# Shaping a minibinder against 8-oxo-dGTP diphosphatase

A tyrosine, with two leucines nearby, marks a largely strand-built site on 8-oxo-dGTP diphosphatase from unclassified Elusimicrobiota. A 67-residue minibinder meets this site with its helices and C-terminal tail. All structures and binding effects here are computed, not measured, and may be mistaken.

Target sequence: MRQVALAIIRKKGKYLVEKYKDDISGIYFYKFMGGGIEEGETPQKALEREIREELKSEITSISEPQICEDEFTYLGIKREIKAFLMEAEFKNEDDYDFSQKLVYSPEGKFLSIAMWKSIEEIKAEGLQLYPRSVADKLK

Starting binder: GLSEEDRRLLDELRAAVDLPDPAEFFATRAPVPNPEISPEAWEQVQELADEVNRRYRARYGDRDPGP

Computed backbone of the complex, before any changes:
């Protein structure tokens, strides 16, 4: 089971999320920022590395991980993950200053667009925010 | 409307779509903040990103784990 570290970063009632397209279903979805935990990494170290790589930003990780498991179909394949979610803040306040940002994942060789969305905005679009169990609990 | 910064970003992405190995382009031009580009420009950025991702998947296989 793939293990991922994900950041919950807030800005004025909105969450930092990234938008992806499932090219098989043709459907867009959202997820929290982060990525895979490497062998020997703590979830905190993985999150710091991923945010540094994707956003060129330093974070202050202030929470213990909240663990959830999720199952989904992506590119026609059923997949399972174990997610370690951590509330975090950007260390530099200037790093909050964007509306949308093109993000490249070197590991996935994949582009996404990072943006600030409330849960209500995502629901209004009719799109899913992953992990689903966490999205259902946030307001 | 498209600013010079908007047009520069879009031109870079269009050029990257046609590269034999777009991963090298994006690895060296990590994203920078784009505080203000128009909604029309962001729609074009989204379309180009989707095309790049299709080409990456064709070239490198399914490396993106998704959600």
């Amino acid at each position: 089971m793939r293990q991922v570290a994900l950041a919950i970063i807030r800005k004025k009632g909105k969450y930092l999320v990234e938008k992806y397209k499932d090219d098989i279903s043709g459907i867009y979805f959202y997820k929290f920022m982060g990525g895979g935990i490497e062998e020997g990494e703590t979830p905190q170290k993985a999150l710091e590395r991923e945010i540094r790589e994707e956003l060129k930003s330093e974070i202050t990780s202030i929470s213990e991980p909240q663990i959830c498991e999720d199952e989904f179909t992506y590119l026609g394949i059923k997949r399972e993950i174990k997610a370690f979610l951590m509330e975090a803040e950007f260390k530099n306040e200037d790093d909050y200053d964007f509306s949308q940002k093109l993000v490249y994942s070197p590991e996935g060789k994949f582009l996404s667009i990072a943006m600030w969305k409330s849960i209500e905005e995502i629901k209004a679009e009719g799109l899913q925010l992953y992990p689903r169990s966490v999205a259902d609990k946030l307001k | 409307g498209l600013s010079e910064e908007d047009r520069r970003l879009l031109d870079e992405l269009r050029a990257a779509v046609d590269l034999p190995d777009p991963a090298e382009f994006f690895a060296t031009r990590a994203p920078v903040p784009n505080p203000e580009i128009s909604p029309e420009a962001w729609e074009q950025v989204q379309e180009l990103a989707d095309e790049v991702n299709r080409r990456y998947r064709a070239r490198y296989g399914d490396r993106d784990p998704g959600p």

Each variant mutates the parent sequence, meaning the best binder so far.

## The tail and helix 2

What is the effect of Arg29 to Val with Pro65 to Asp? Predicted binding is about the same, so the parent sequence stays. Neither residue at position 29 holds a steady contact. Asp65 keeps proline's contact with target Arg2 and adds a salt bridge, but binder Asp64 loses its hydrogen bond to target Tyr74, perhaps cancelling the gain.

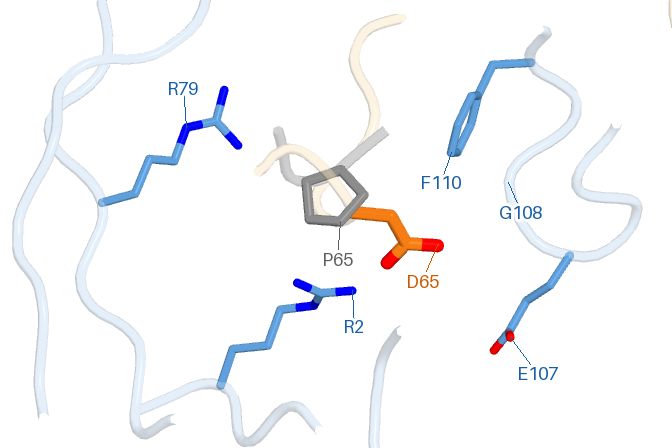
Pro65 to Asp near target Arg2 and Arg79, with the old side chain gray, the new one orange and target residues blue. The close-ups each come from a single predicted structure, whose polar contacts are dashed; the text follows the consensus of the predictions, so the two can differ.

Is binding preserved with Phe26 to His and Arg29 to Val? It is predicted to improve, and both mutations carry forward. Phe26 rested against target Tyr104 and Leu111. His26 lies along target Leu102, Val103 and Tyr104 and hydrogen bonds to the Leu102 backbone, which phenylalanine's ring cannot do. Val29 now reaches Leu102, and binder Pro22 settles against target Tyr104, Lys109 and Leu111. The new hydrogen bond may help, though neither mutation is tested alone.

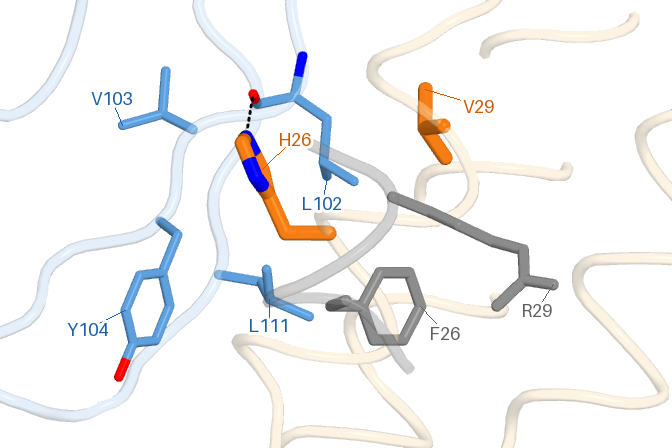
Phe26 to His and Arg29 to Val by target Leu102, Val103 and Tyr104, with the old binder laid onto the new pose.

Does Ala23 to Thr with Pro67 to Ala improve binding? No, predicted binding is far worse, and both are dropped. Ala23 touches target Tyr104, while Pro67 nestles against target Phe29, Lys31, Phe72 and Tyr74. The variant has no reliable placement. Threonine may crowd the first spot, or alanine may underfill the aromatic one.

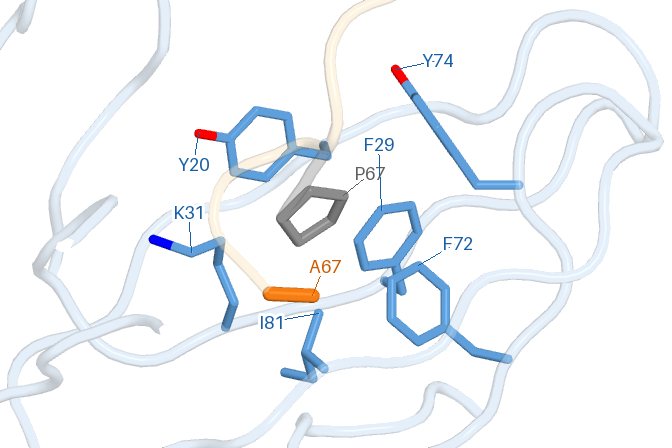
Pro67 to Ala among target Phe29, Phe72 and Tyr74.

Does the variant with Pro22 to Trp and Arg63 to Lys retain less affinity than the parent sequence? Yes, far less in the prediction, so it is set aside. Arg63 only grazes the target, and Lys63 makes no lasting contact. Trp22 keeps none of proline's contacts, the binder shifts, and His26 loses its hydrogen bond. The large indole probably cannot fit where the compact ring sits.

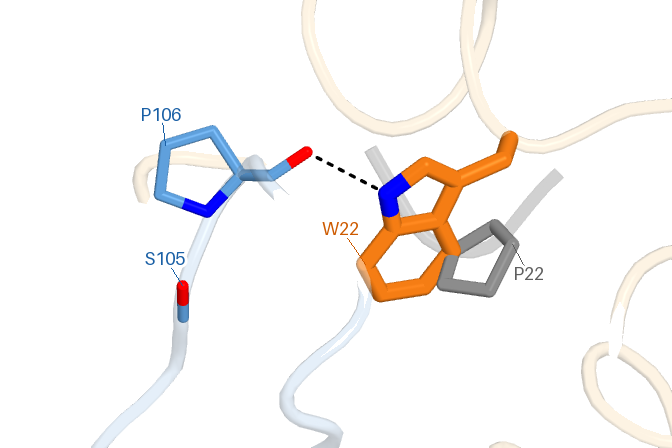
Pro22 to Trp near target Ser105 and Pro106, with the old binder laid onto the new pose.

Which binds more tightly, the parent sequence or a variant with Ala23 to Pro and Tyr56 to Glu? The parent is predicted to, by a wide margin, and it stays. Pro23 loses alanine's contact with target Tyr104. Tyr56 leans on target Lys109, but Glu56 only brushes it despite the opposite charge. The binder moves, suggesting that shape matters more here than an available charge partner.

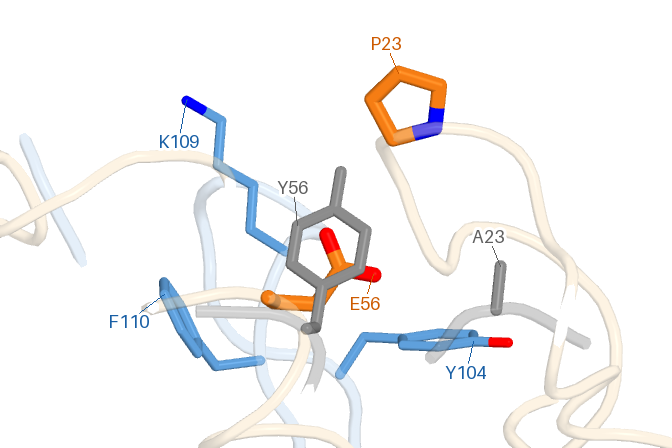
Tyr56 to Glu and Ala23 to Pro beside target Tyr104, Lys109 and Phe110.

## The strands around target Leu111

What do Phe25 to Tyr, Asn53 to Glu and Arg54 to Lys do to the strength of the complex? They weaken it greatly in the model and are discarded. In the parent sequence, Phe25 covers target Leu102 and Leu111, Asn53 hydrogen bonds to the Leu111 backbone, and Arg54 touches target Asp23. No dependable pose emerges. A hydroxyl among leucines, or a charge replacing the amide, could be responsible.

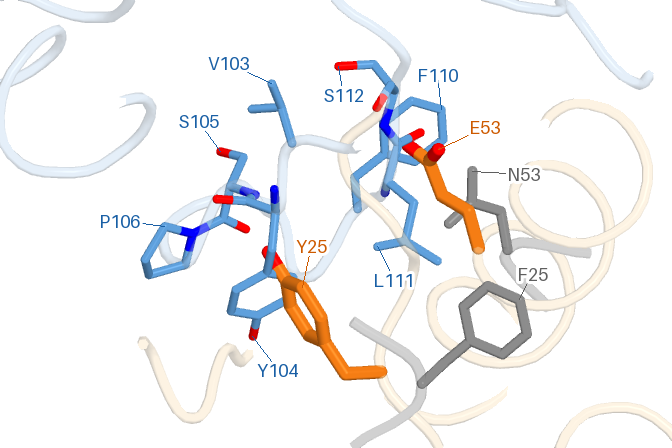
Phe25 to Tyr and Asn53 to Glu near target Tyr104, Phe110 and Leu111, with the variant laid onto the earlier pose.

How do Ala23 to Tyr, His26 to Leu and Asn53 to Met affect binding? The predicted effect is strongly negative, and none is kept. The variant's position is uncertain, but leucine and methionine cannot reproduce the hydrogen bonds to the target backbone at Leu102 and Leu111. Tyrosine also adds considerable bulk beside target Tyr104.

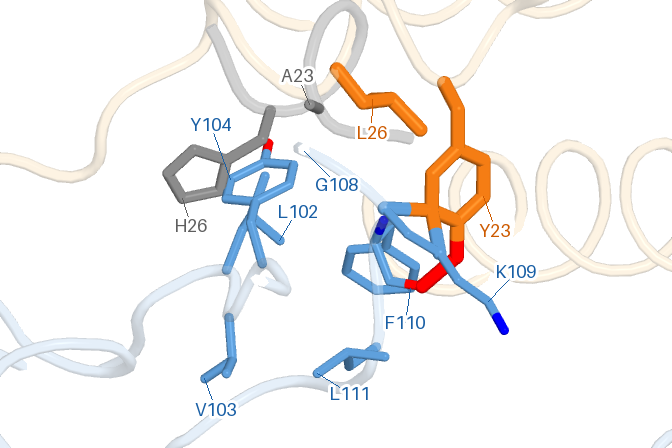
His26 to Leu and Ala23 to Tyr near target Leu102, Tyr104 and Leu111.

Does binding survive Asp50 to Glu, Asn53 to Gln and Gly66 to Arg? It is predicted to fall sharply, leaving the parent sequence in place. Asp50 touches target Lys21 and hydrogen bonds to target Tyr28. Glu50 and Gln53 keep their chemistry but add a carbon, possibly overshooting their partners. Arg66 adds positive charge where glycine skims target Arg2 and Arg79. Without a trustworthy pose, these explanations remain open.

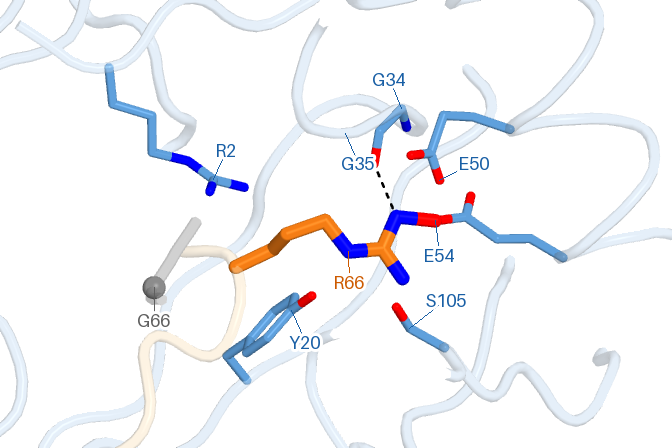
Gly66 to Arg near target Arg2, Tyr20 and Glu54.

## The target's arginines and the binder's outer surface

Does Thr28 to Ile with Pro65 to Asp improve binding? Yes, in the prediction, and this becomes the parent sequence. Position 28 has no steady contact before or after. Asp65 retains proline's contact with target Arg2 and backbone hydrogen bond to target Arg79, and adds salt bridges to both. Binder Asp62 also pairs with Arg79, and binder Asn34 hydrogen bonds to target Ser99. Acid suits this basic patch, but the earlier Asp65 variant was neutral, so context or Ile28 may matter.

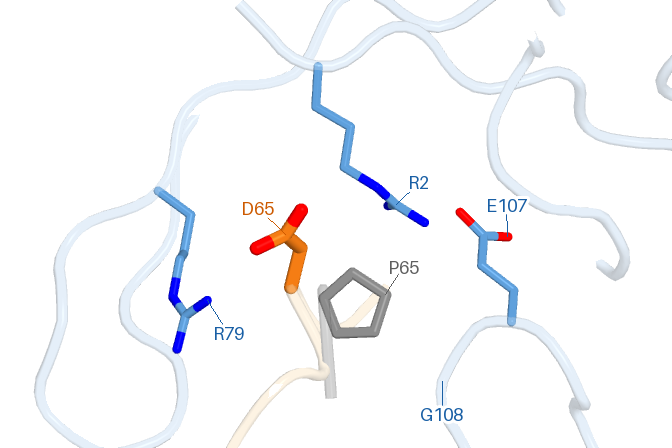
Pro65 to Asp beside target Arg2 and Arg79.

Is affinity lower with Glu4 to Asp and Gln44 to Val? No, it is predicted to be about the same, and the parent sequence stays. Neither position engages the target steadily, before or after, which fits the outcome.

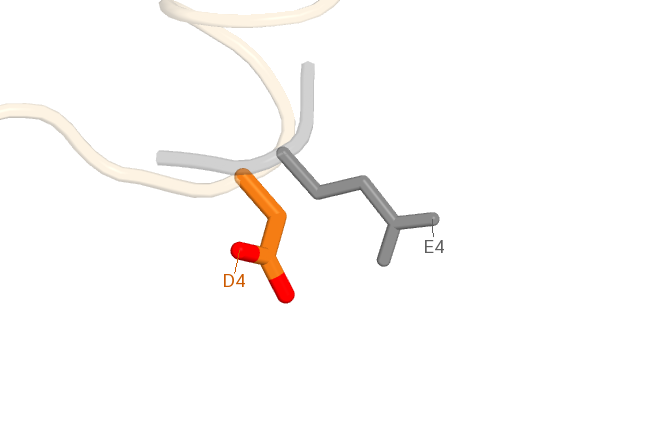
Glu4 to Asp, with no target residue close enough to draw.

Which holds the target more tightly, the parent sequence or a variant with Asp50 to Ala and Asp65 to Phe? The parent does, by far in the model, and is retained. Ala50 still touches target Lys21 but loses target Tyr28. Phe65 gives up the salt bridges and hardly reaches target Arg2. The binder shifts, pulling its Pro22 and Ala23 off target Tyr104. Either lost carboxylate could contribute.

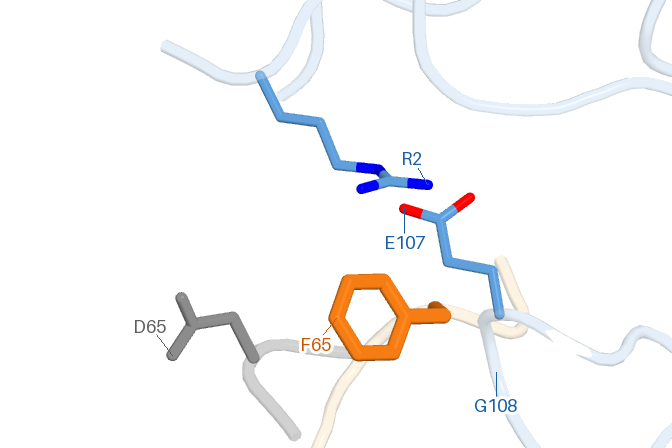
Asp65 to Phe near target Arg2 and Glu107, with the old binder laid onto the new pose.

What do Ala23 to Gly, Val45 to Arg and Asp62 to Thr do to the complex? They are predicted to weaken it severely and are rejected. No credible pose remains to inspect. Glycine removes the methyl facing target Tyr104, arginine brings bulk and charge near target Leu102 and Ile113, and threonine cannot form Asp62's salt bridge with target Arg79.

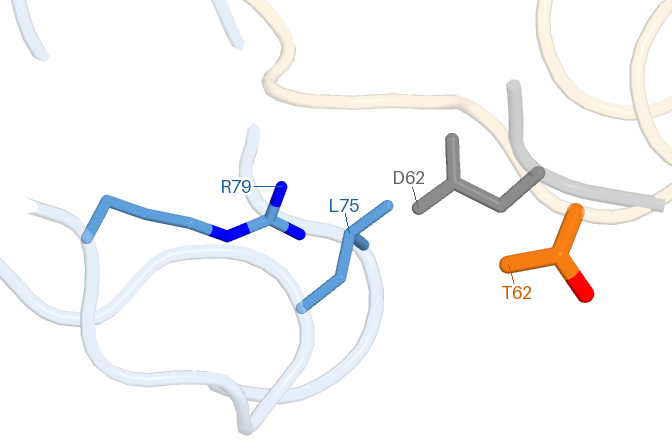
Asp62 to Thr beside target Leu75 and Arg79.

## Around target Leu102 and the binder's periphery

What is the effect of His26 to Val, Asn53 to Leu and Gly66 to Asn? It is computed to be strongly negative, so the parent sequence stands. The variant cannot be placed with confidence. Once more, nonpolar side chains replace those that hydrogen bond to target Leu102 and Leu111. Asparagine may also disturb Gly66's backbone hydrogen bond to target Arg2.

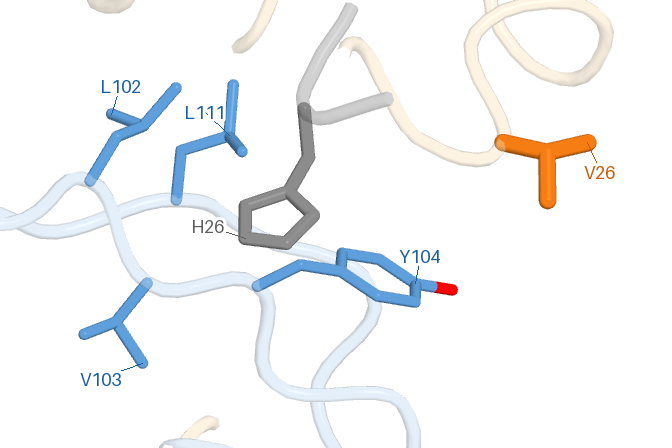
His26 to Val by target Leu102, Val103 and Tyr104, with the variant laid onto the earlier pose.

Is binding maintained with Asn34 to Val and Gln46 to Glu? No, it is predicted to drop steeply, and neither carries forward. Asn34 touches target Phe98 and hydrogen bonds to target Ser99 and the Gln100 backbone, bonds that valine's side chain cannot make. Gln46 lies against target Tyr28 and Ile113, where a charge may be unwelcome. The variant's pose is too uncertain to check either idea.

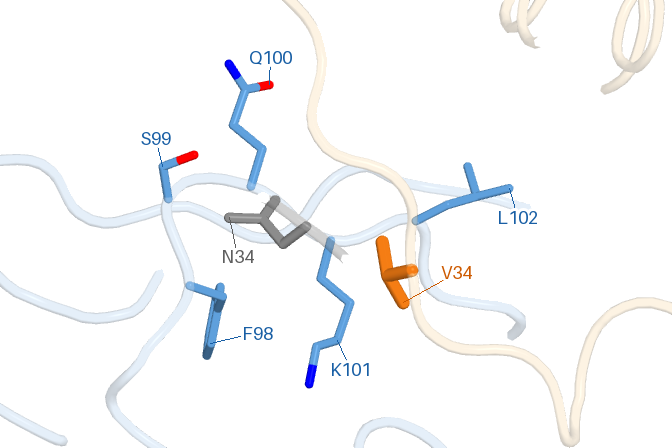
Asn34 to Val near target Phe98, Ser99 and Gln100, with the variant laid onto the earlier pose.

Does Asn34 to Thr with Trp42 to Tyr improve binding? No, predicted binding is worse, and both are dropped. Thr34 trades asparagine's partners for target Lys101, Leu102 and the Glu54 backbone. Tyr42 hydrogen bonds to target Lys19 but loses tryptophan's contacts with Lys101 and Leu102. The binder slides, and its Pro22 and Ala23 leave target Tyr104. The new bonds apparently do not repay those losses.

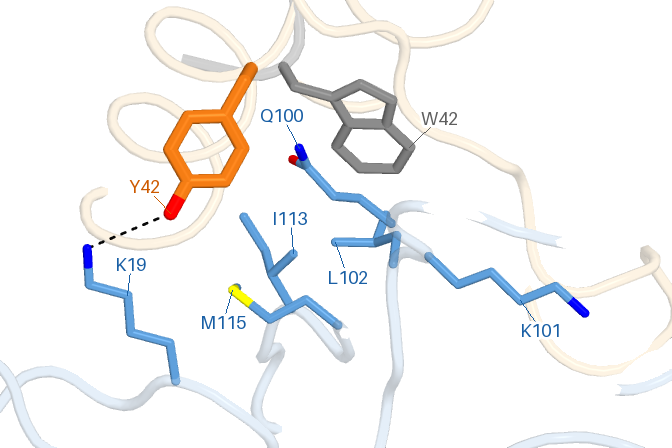
Trp42 to Tyr among target Lys19, Gln100, Leu102 and Ile113.

Does the variant with Asp6 to Glu, Leu19 to Glu and Gln44 to Val retain less affinity than the parent sequence? No, it is predicted to hold more, and all three are kept. None of these positions has a steady target contact in either form, and binder Asp62 loses its salt bridge to target Arg79. The contacts do not explain the gain.

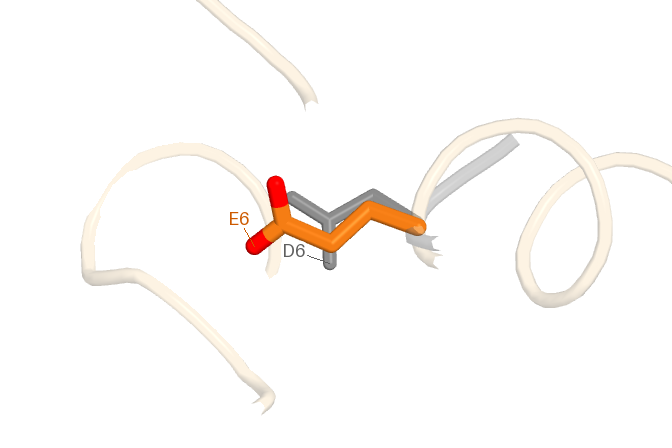
Asp6 to Glu, with no target residue near enough to show.

## What this target wants

This last variant is the best overall, with a confidently modelled interface and far better predicted binding than the start. It carries Glu6, Glu19, His26, Ile28, Val29, Val44 and Asp65.

Final binder: GLSEEERRLLDELRAAVDEPDPAEFHAIVAPVPNPEISPEAWEVVQELADEVNRRYRARYGDRDDGP

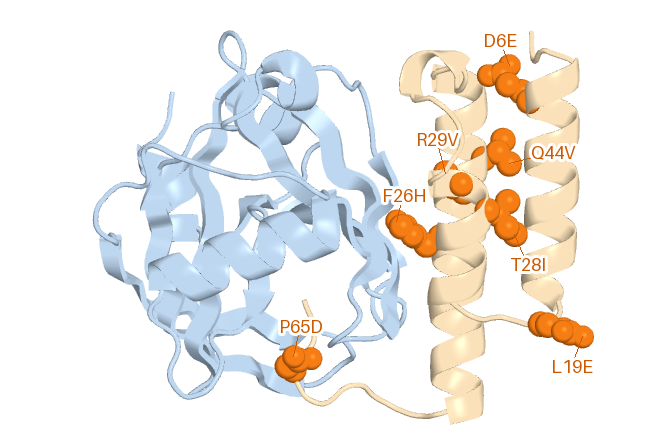
The final complex, with the target pale blue, the binder pale orange and the side chains that differ from the start as orange spheres.

The predictions favor a close nonpolar fit over target Leu102, Tyr104 and Leu111: compact Pro22 and Ala23, aromatic Phe25 and hydrophobic Val29. They also favor binder Trp42's broad ring against target Gln100 through Leu102 and Ile113, Tyr56 against target Lys109, and Pro67 among the target's aromatics.

Around that packing, they favor polar side chains of the right length: binder His26 and Asn53 for the target backbone at Leu102 and Leu111, Asn34 for target Ser99 and Gln100, and Asp50 for target Tyr28. An acid at binder position 65 suits target Arg2, though its benefit may depend on context.

Because mutations come in groups, these preferences are inferences. The predictions argue against a bulky residue at binder position 22, replacing Ala23, and lengthening or removing the polar groups that anchor the binder to the target's strands.